User: How can a small protein grip a site that combines an exposed strand edge, hydrophobic patches and charged helix side chains? My target is a HAD family phosphatase from Anaerococcus, and the binder is a 79-residue minibinder.

Target: MKLLFDCDGTLIDSMGLWQKSMKELIKKSGHNLDTMSEYDRVQIESLSYADCIKYIWEHFVTGMSEKEVTAYFDNILENRYKNSIPEKKGAIETIKSLHERGYEMAVASSNSSALVKAALKRLGIHDCFKEFFTPDLTNLKKTK

Starting binder: SLDWADQREIIFELLDEMEESDEDPEDAAAELMERFLEALADAGMSEEEVEALRSAYREKRAEAGDDTVPIFDHAPSRV

Predicted structure:
């Protein structure tokens, strides 16, 4: 038996980072998040990372290519995951307690393994997890 | 949604009970998953949130194996 944890919004308090970064880019393009329709807000809250970037690029960004918008968000996320995103309150204590009890644990995330591992290493809990299931790893590591 | 202090108490109680089970890992994991969802509902999570979370749990088990117990109290981002 293996305990499986999500990372973003479960172990780390990362959801505010996305919203802040998106707002900053939209403002730079001369748009305001307050003028977004309800439909736009639902799309942004429900789409995957890549699809959300494409949606923002198509509707709320001028003077940048989609590749440039992608690079903007990738650079912000990399820096923040490596250096600053805090734990969800109580997450570190809980993970360490489960590890001390001898439970096998893994992380599943729609995020890249590089970002997930960087955040969890900084928080001191990376080594509590035996396995990582992320889009970049899942196709190579399925064993049952 | 519950904070980690409340979730930790539920998780540890369920794990202690599971250690007394003679079920195989896949059946034990499925049972623990459903009991964790029931505990979240009893703690005040809405039926809509529980159902969204159950769907997320089954998706994660399809990726990680049937001996896996997902432990989180909100639906992850959709892909």
């Amino acid at each position: 038996m293996k305990l499986l944890f999500d990372c973003d919004g479960t172990l780390i308090d990362s959801m505010g980072l996305w919203q802040k970064s998106m707002k900053e880019l939209i403002k730079k393009s001369g748009h305001n998040l307050d003028t977004m329709s309800e439909y736009d807000r639902v799309q942004i809250e429900s789409l995957s990372y890549a699809d959300c970037i494409k949606y923002i690029w198509e509707h709320f960004v001028t003077g940048m290519s989609e590749k440039e918008v992608t690079a903007y968000f990738d650079n912000i996320l990399e820096n923040r995951y490596k250096n600053s995103i805090p734990e969800k309150k109580g997450a570190i204590e809980t993970i360490k307690s489960l590890h001390e009890r001898g439970y096998e644990m893994a992380v599943a995330s729609s995020n890249s393994s590089a970002l997930v591992k960087a955040a969890l290493k900084r928080l001191g809990i990376h080594d509590c997890f035996k396995e990582f299931f992320t889009p970049d790893l899942t196709n190579l590591k399925k064993t049952k | 949604s519950l904070d980690w202090a409340d979730q930790r108490e539920i998780i540890f109680e369920l794990l202690d009970e599971m250690e007394e089970s003679d079920e195989d890992p896949e059946d034990a994991a499925a049972e623990l998953m459903e009991r964790f969802l029931e505990a979240l509902a009893d703690a005040g999570m809405s039926e809509e949130e529980v159902e969204a979370l159950r769907s997320a749990y089954r998706e994660k088990r399809a990726e990680a194996g049937d001996d896996t117990v997902p432990i989180f109290d909100h639906a992850p981002s959709r892909v």

Advisor: It has to satisfy backbone hydrogen bonds, cover nonpolar surface and complement charges. Here, binder V69 and I71 pair with the target strand at K2 and L4, while the binder's first helix supplies W4, F12 and L15 for packing and R8 and D16 for salt bridges. All structures and binding changes discussed are computed predictions, not observations.

User: The starting design is the current lead. What does L15→N + K60→P + A64→V + P70→G do to it?

Advisor: Binder L15 rests on target L3 and Y103, K60 on target L4 and A108, and A64 on target F133, while P70 grazes target L4. This step is predicted to diminish binding greatly. No reliable pose emerges. Proline may disrupt the third helix, but no single edit can be blamed.

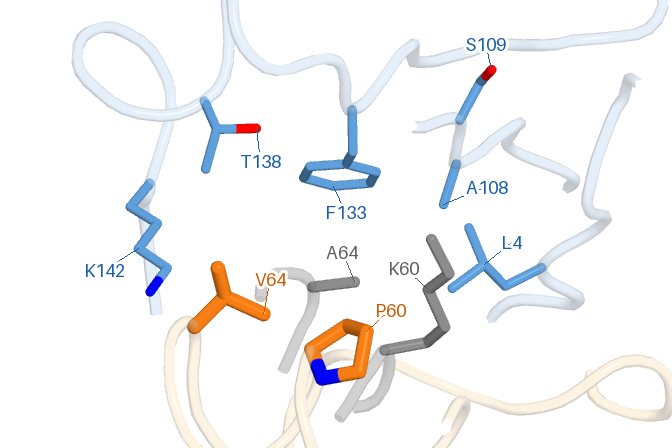
K60→P and A64→V are laid onto the earlier pose near target L4, A108 and F133, with old side chains gray, new ones orange and target residues blue. Dashes in these pictures mark polar contacts in a single prediction; the text follows the consensus of the predictions, so the two can differ.

User: What about F72→Q?

Advisor: Binder F72 lies in a loop against target D6 and T10. Predicted binding is about the same, so the edit is not kept. Glutamine still meets D6 but leaves T10, and binder H74 loses its hydrogen bonds to target G9 and T10. Apparently neither the ring nor those bonds are essential.

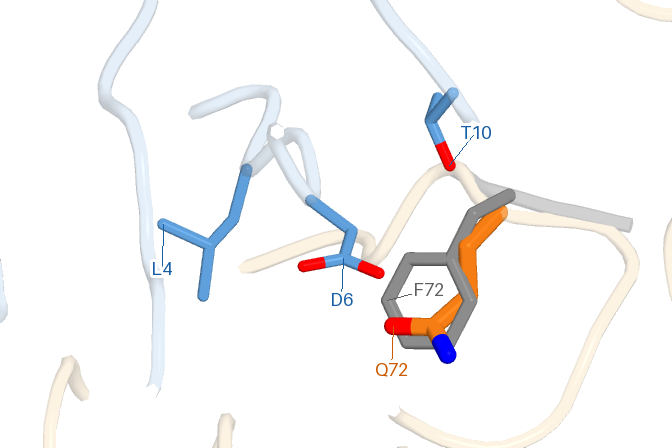
F72→Q is shown with target L4, D6 and T10.

User: And E19→R + D66→Y + D67→T + P76→I?

Advisor: Binder E19 hydrogen-bonds to target Y103, D66 has no steady partner, D67 pairs backbones with target K2, and P76 brushes target D6. The calculation strongly disfavors the combination. The binder cannot be placed with confidence, so repulsion between the new arginine and target R101 is only a guess.

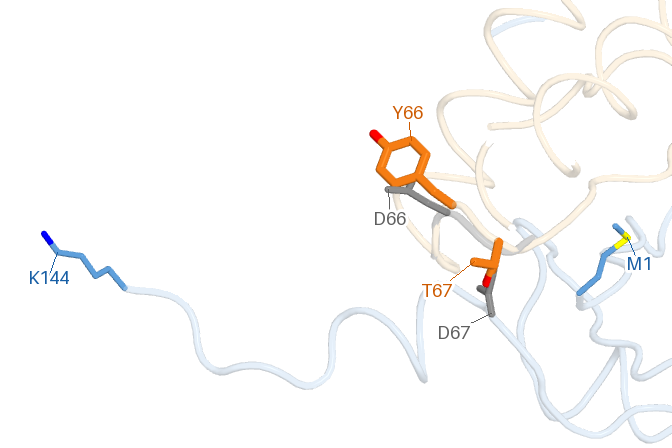
D67→T and D66→Y appear with target M1 and K144.

User: How does E26→R + E63→L + A64→E + I71→M fare?

Advisor: Binder E26 makes no lasting contact, E63 skims target F133, and A64 leans on it. Binder I71 pairs with target L4 and packs against F5. The variant comes out behind in the prediction. M71 keeps those contacts and adds target L3, E64 still meets F133, and R26 and L63 engage nothing. A carboxylate beside an aromatic ring may be costly, though this step does not isolate it.

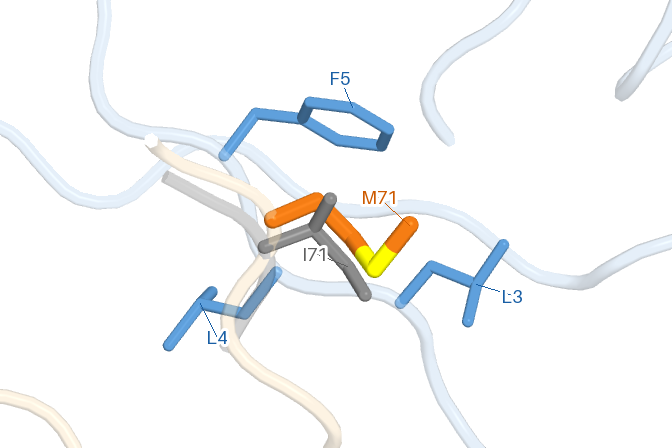
I71→M is drawn beside target L3, L4 and F5.

User: What happens with A29→I?

Advisor: Binder A29, in the second helix, just reaches target M1. Computed binding hardly moves, and the current lead stays. Isoleucine does settle against M1, but covering a chain end, which is often mobile, may be worth little.

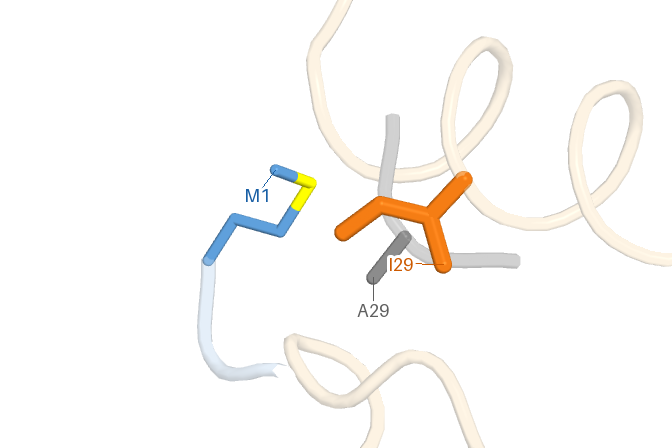
A29→I is shown next to target M1.

User: And P76→N?

Advisor: Binder P76, in the tail loop, makes only glancing contact with target D6. The edit is predicted to boost binding, and this variant becomes the current lead. Asparagine merely grazes target M15, while binder A64 gains target L4 and binder T68 shifts from target L4 to K2. Removing proline's backbone restraint may let the chain settle differently.

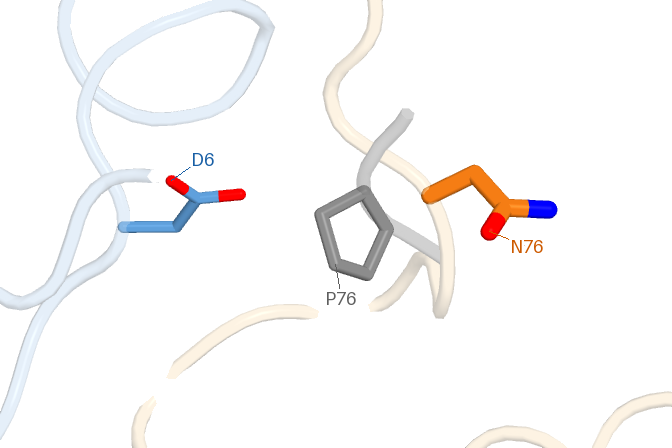
P76→N is shown with target D6.

User: With N76 in place, what does R8→A + T68→I + F72→S + H74→P do?

Advisor: Binder R8 forms a salt bridge with target E93 and touches T94. Binder T68 meets target K2, F72 covers target D6 and T10, and H74 touches target G9 and bonds to the D8 backbone. The result is expected to be a much weaker binder. The salt bridge goes, I68 only skims the target strand, S72 keeps just D6, and P74 disengages. Binder W4 also loses its hydrogen bond to target T10. These losses may add up.

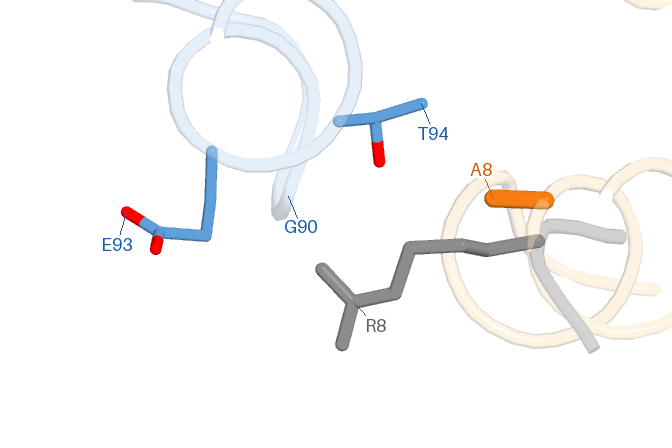
R8→A appears with target G90, E93 and T94.

User: What about S1→G?

Advisor: Binder S1 lightly brushes target K88. The edit is computed to be unfavorable. Glycine has no steady contact, and binder H74 lets go of target D8 and G9. A looser terminus might contribute, but the local contacts explain little.

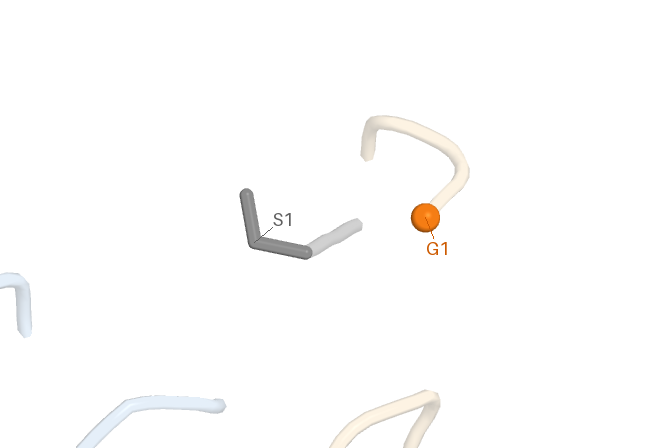
S1→G is shown with the old binder laid onto the new pose and no target residue close enough to draw.

User: How about K60→L?

Advisor: Binder K60 stretches from the third helix across target L4 and A108. Leucine comes out far behind in the prediction. It keeps L4 but not A108, and other contacts shuffle, with binder L15 leaving target L3. Lysine's long, flexible chain and charged tip may suit this spot better than a branched hydrocarbon does.

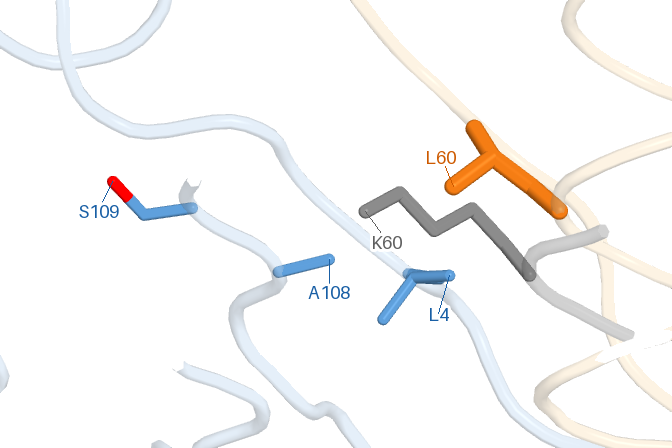
K60→L is drawn with target L4, A108 and S109.

User: And R8→S + K60→E + D67→W + V79→L?

Advisor: Binder R8 pairs its charge with target E93, K60 lies on target L4 and A108, D67 bonds to the target K2 backbone, and V79 touches target D8. This step is computed to be highly unfavorable. There is no trustworthy pose to inspect. Replacing K60 is a plausible contributor, given the result with leucine alone.

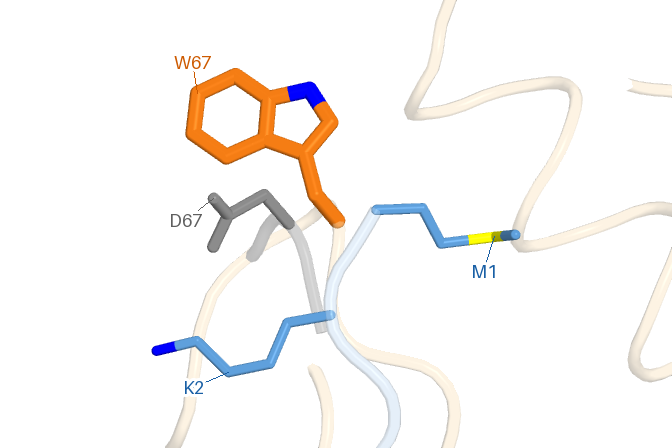
D67→W is shown near target M1 and K2.

User: What does L2→Q do?

Advisor: Binder L2 has no steady contact with the target. Its replacement is predicted to diminish binding sharply. Glutamine finds no partner either, while binder W4, F12 and A64 lose packing against target K89, R101 and L4, respectively. The effect seems indirect, and the contacts do not reveal its cause.

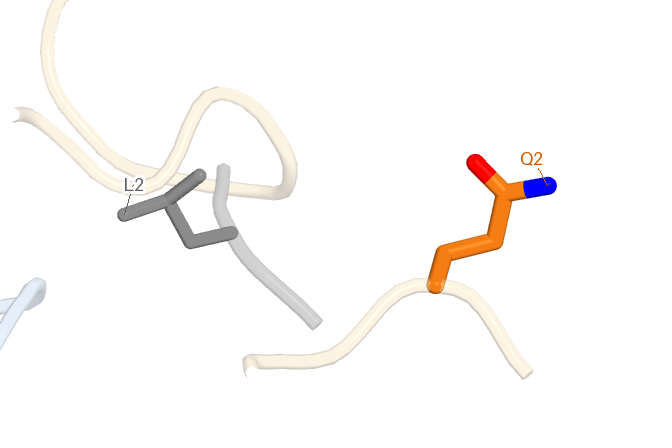
L2→Q is shown with the old binder overlaid on the new pose and no target residue within drawing range.

User: What about E26→R + A64→H + D73→F + R78→D?

Advisor: Binder E26 and D73 lack steady partners. Binder A64 sits against target L4 and F133, its backbone bonded to K2, and binder R78 skims target M15, W18, L47 and S48. The variant is expected to be a much stronger binder and becomes the current lead, carrying all four edits forward.

F73 now lies against target T10 and K88 and makes a backbone hydrogen bond to T10. Binder L2 and D3 also engage target K88. H64 keeps alanine's contacts, R26 stays free, and D78 grazes target M15. The new ring may help by covering the hydrocarbon part of K88, but the credit belongs to the set.

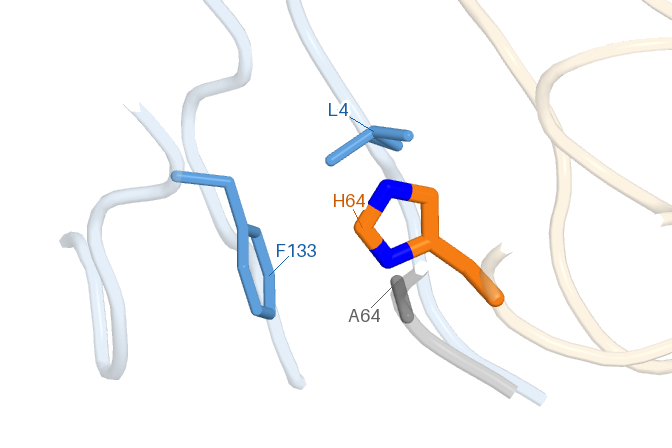
A64→H appears with target L4 and F133.

User: From there, how does L2→W + W4→L + F12→I + P70→Y fare?

Advisor: The binder L2 backbone bonds to target K88. Binder W4 nestles among target F5, T10, K88, G90, A91 and T94, F12 covers target S97, L98 and R101, and P70 brushes target L4. The set is heavily disfavored by the calculation. W2 is unengaged, L4 and I12 of the binder scarcely reach the target, and Y70 meets target L4 and D6. Emptying the tryptophan pocket is a likely cost, since leucine has neither the broad ring nor its hydrogen-bond donor, though the edits are not separated.

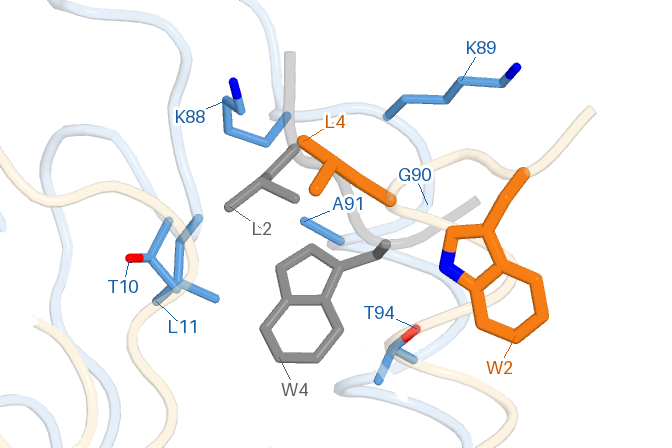
W4→L and L2→W are drawn with target T10, K88, K89, A91 and T94.

User: And F73→Y?

Advisor: Binder F73 rests on target T10 and K88. Tyrosine is expected to give a weaker binder. It only skims target G9 and T10, and binder V79 loses backbone bonds to target G16 and L17. The added hydroxyl may be hard to accommodate where the plain ring fits.

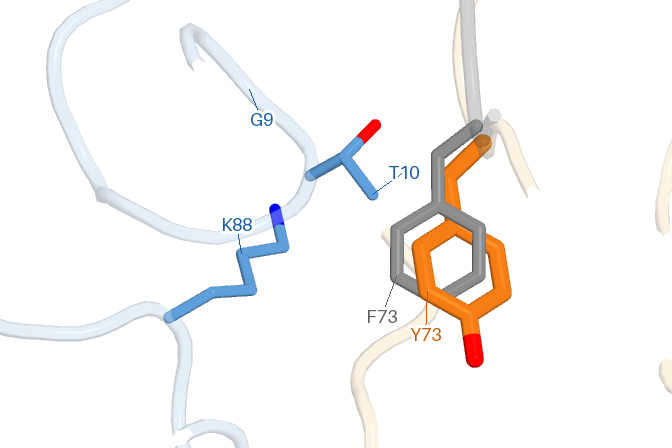
F73→Y is shown with target G9, T10 and K88.

User: What happens with R8→S + F12→N + F72→T + D78→I?

Advisor: Binder R8 engages target E93, T94 and S97, and F12 covers target S97, L98 and R101. Binder F72 touches target F5 and D6, and D78 grazes target M15. The variant comes out about level in the prediction, so the current lead stands. S8, N12 and T72 hydrogen-bond to target T94, R101 and D6, respectively, while I78 remains peripheral. Binder I71 adds a backbone bond to target D6. New polar bonds may offset the lost packing and salt bridge.

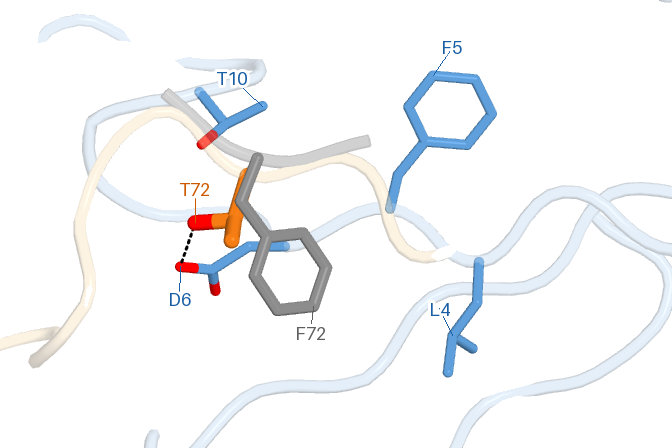
F72→T appears with target L4, F5, D6 and T10.

User: How about P70→I?

Advisor: Binder P70, in the strand, has slight contact with target L4. The edit is predicted to diminish binding greatly. Isoleucine packs more fully against L4, but binder F72 leaves target F5, and binder S77 and V79 leave target D8, which now sits near the like charge of binder D78. Proline's rigidity may help position the loop that follows.

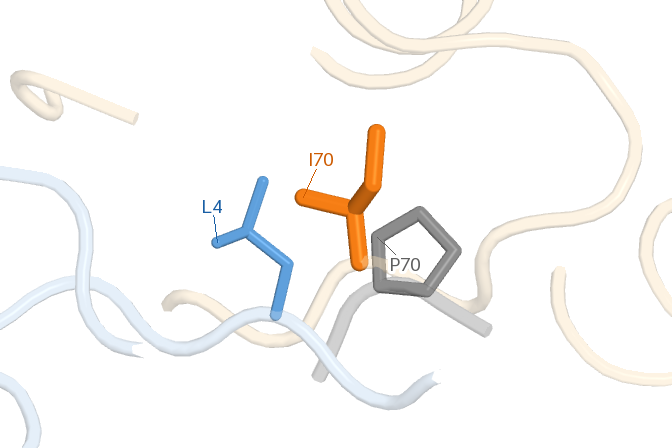
P70→I is drawn beside target L4.

User: Which design is best overall?

Advisor: It carries E26→R + A64→H + D73→F + P76→N + R78→D. It comes out far ahead of the start in the prediction, with a confidently modelled interface.

Final binder: SLDWADQREIIFELLDEMEESDEDPRDAAAELMERFLEALADAGMSEEEVEALRSAYREKRAEHGDDTVPIFFHANSDV

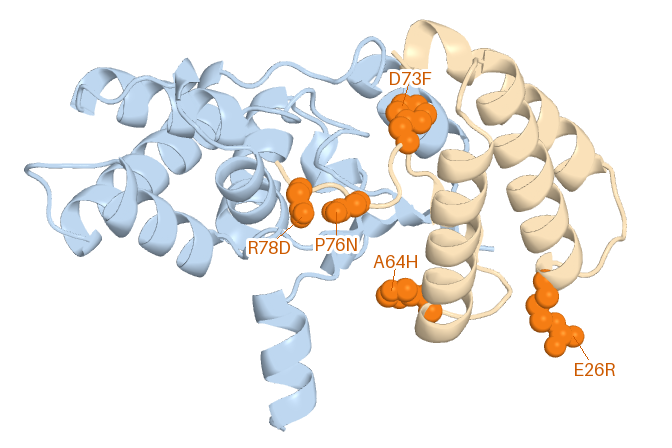
The whole final complex shows the target in pale blue and the binder in pale orange, with side chains that differ from the start as orange spheres.

User: So what does this target want from a binder?

Advisor: The predictions favor backbone pairing of binder D67, V69 and I71 with target K2 and L4, with the two hydrophobic side chains covering target L3 and F5. They favor a large aromatic at binder position 4, between target T10 and T94, and phenylalanine over tyrosine at 73. In the tail, asparagine is preferred to proline at 76, and the best design bonds the V79 backbone to target G16, L17 and W18.

Binder positions 8, 12 and 72 tolerate smaller polar side chains in a combination that supplies new hydrogen bonds. The calculations argue against replacing binder S1, L2, K60 or P70, since every variant that does so falls behind, even though these residues touch the target only modestly. Extra packing alone, as with isoleucine at 29 or 70, is not predicted to boost binding.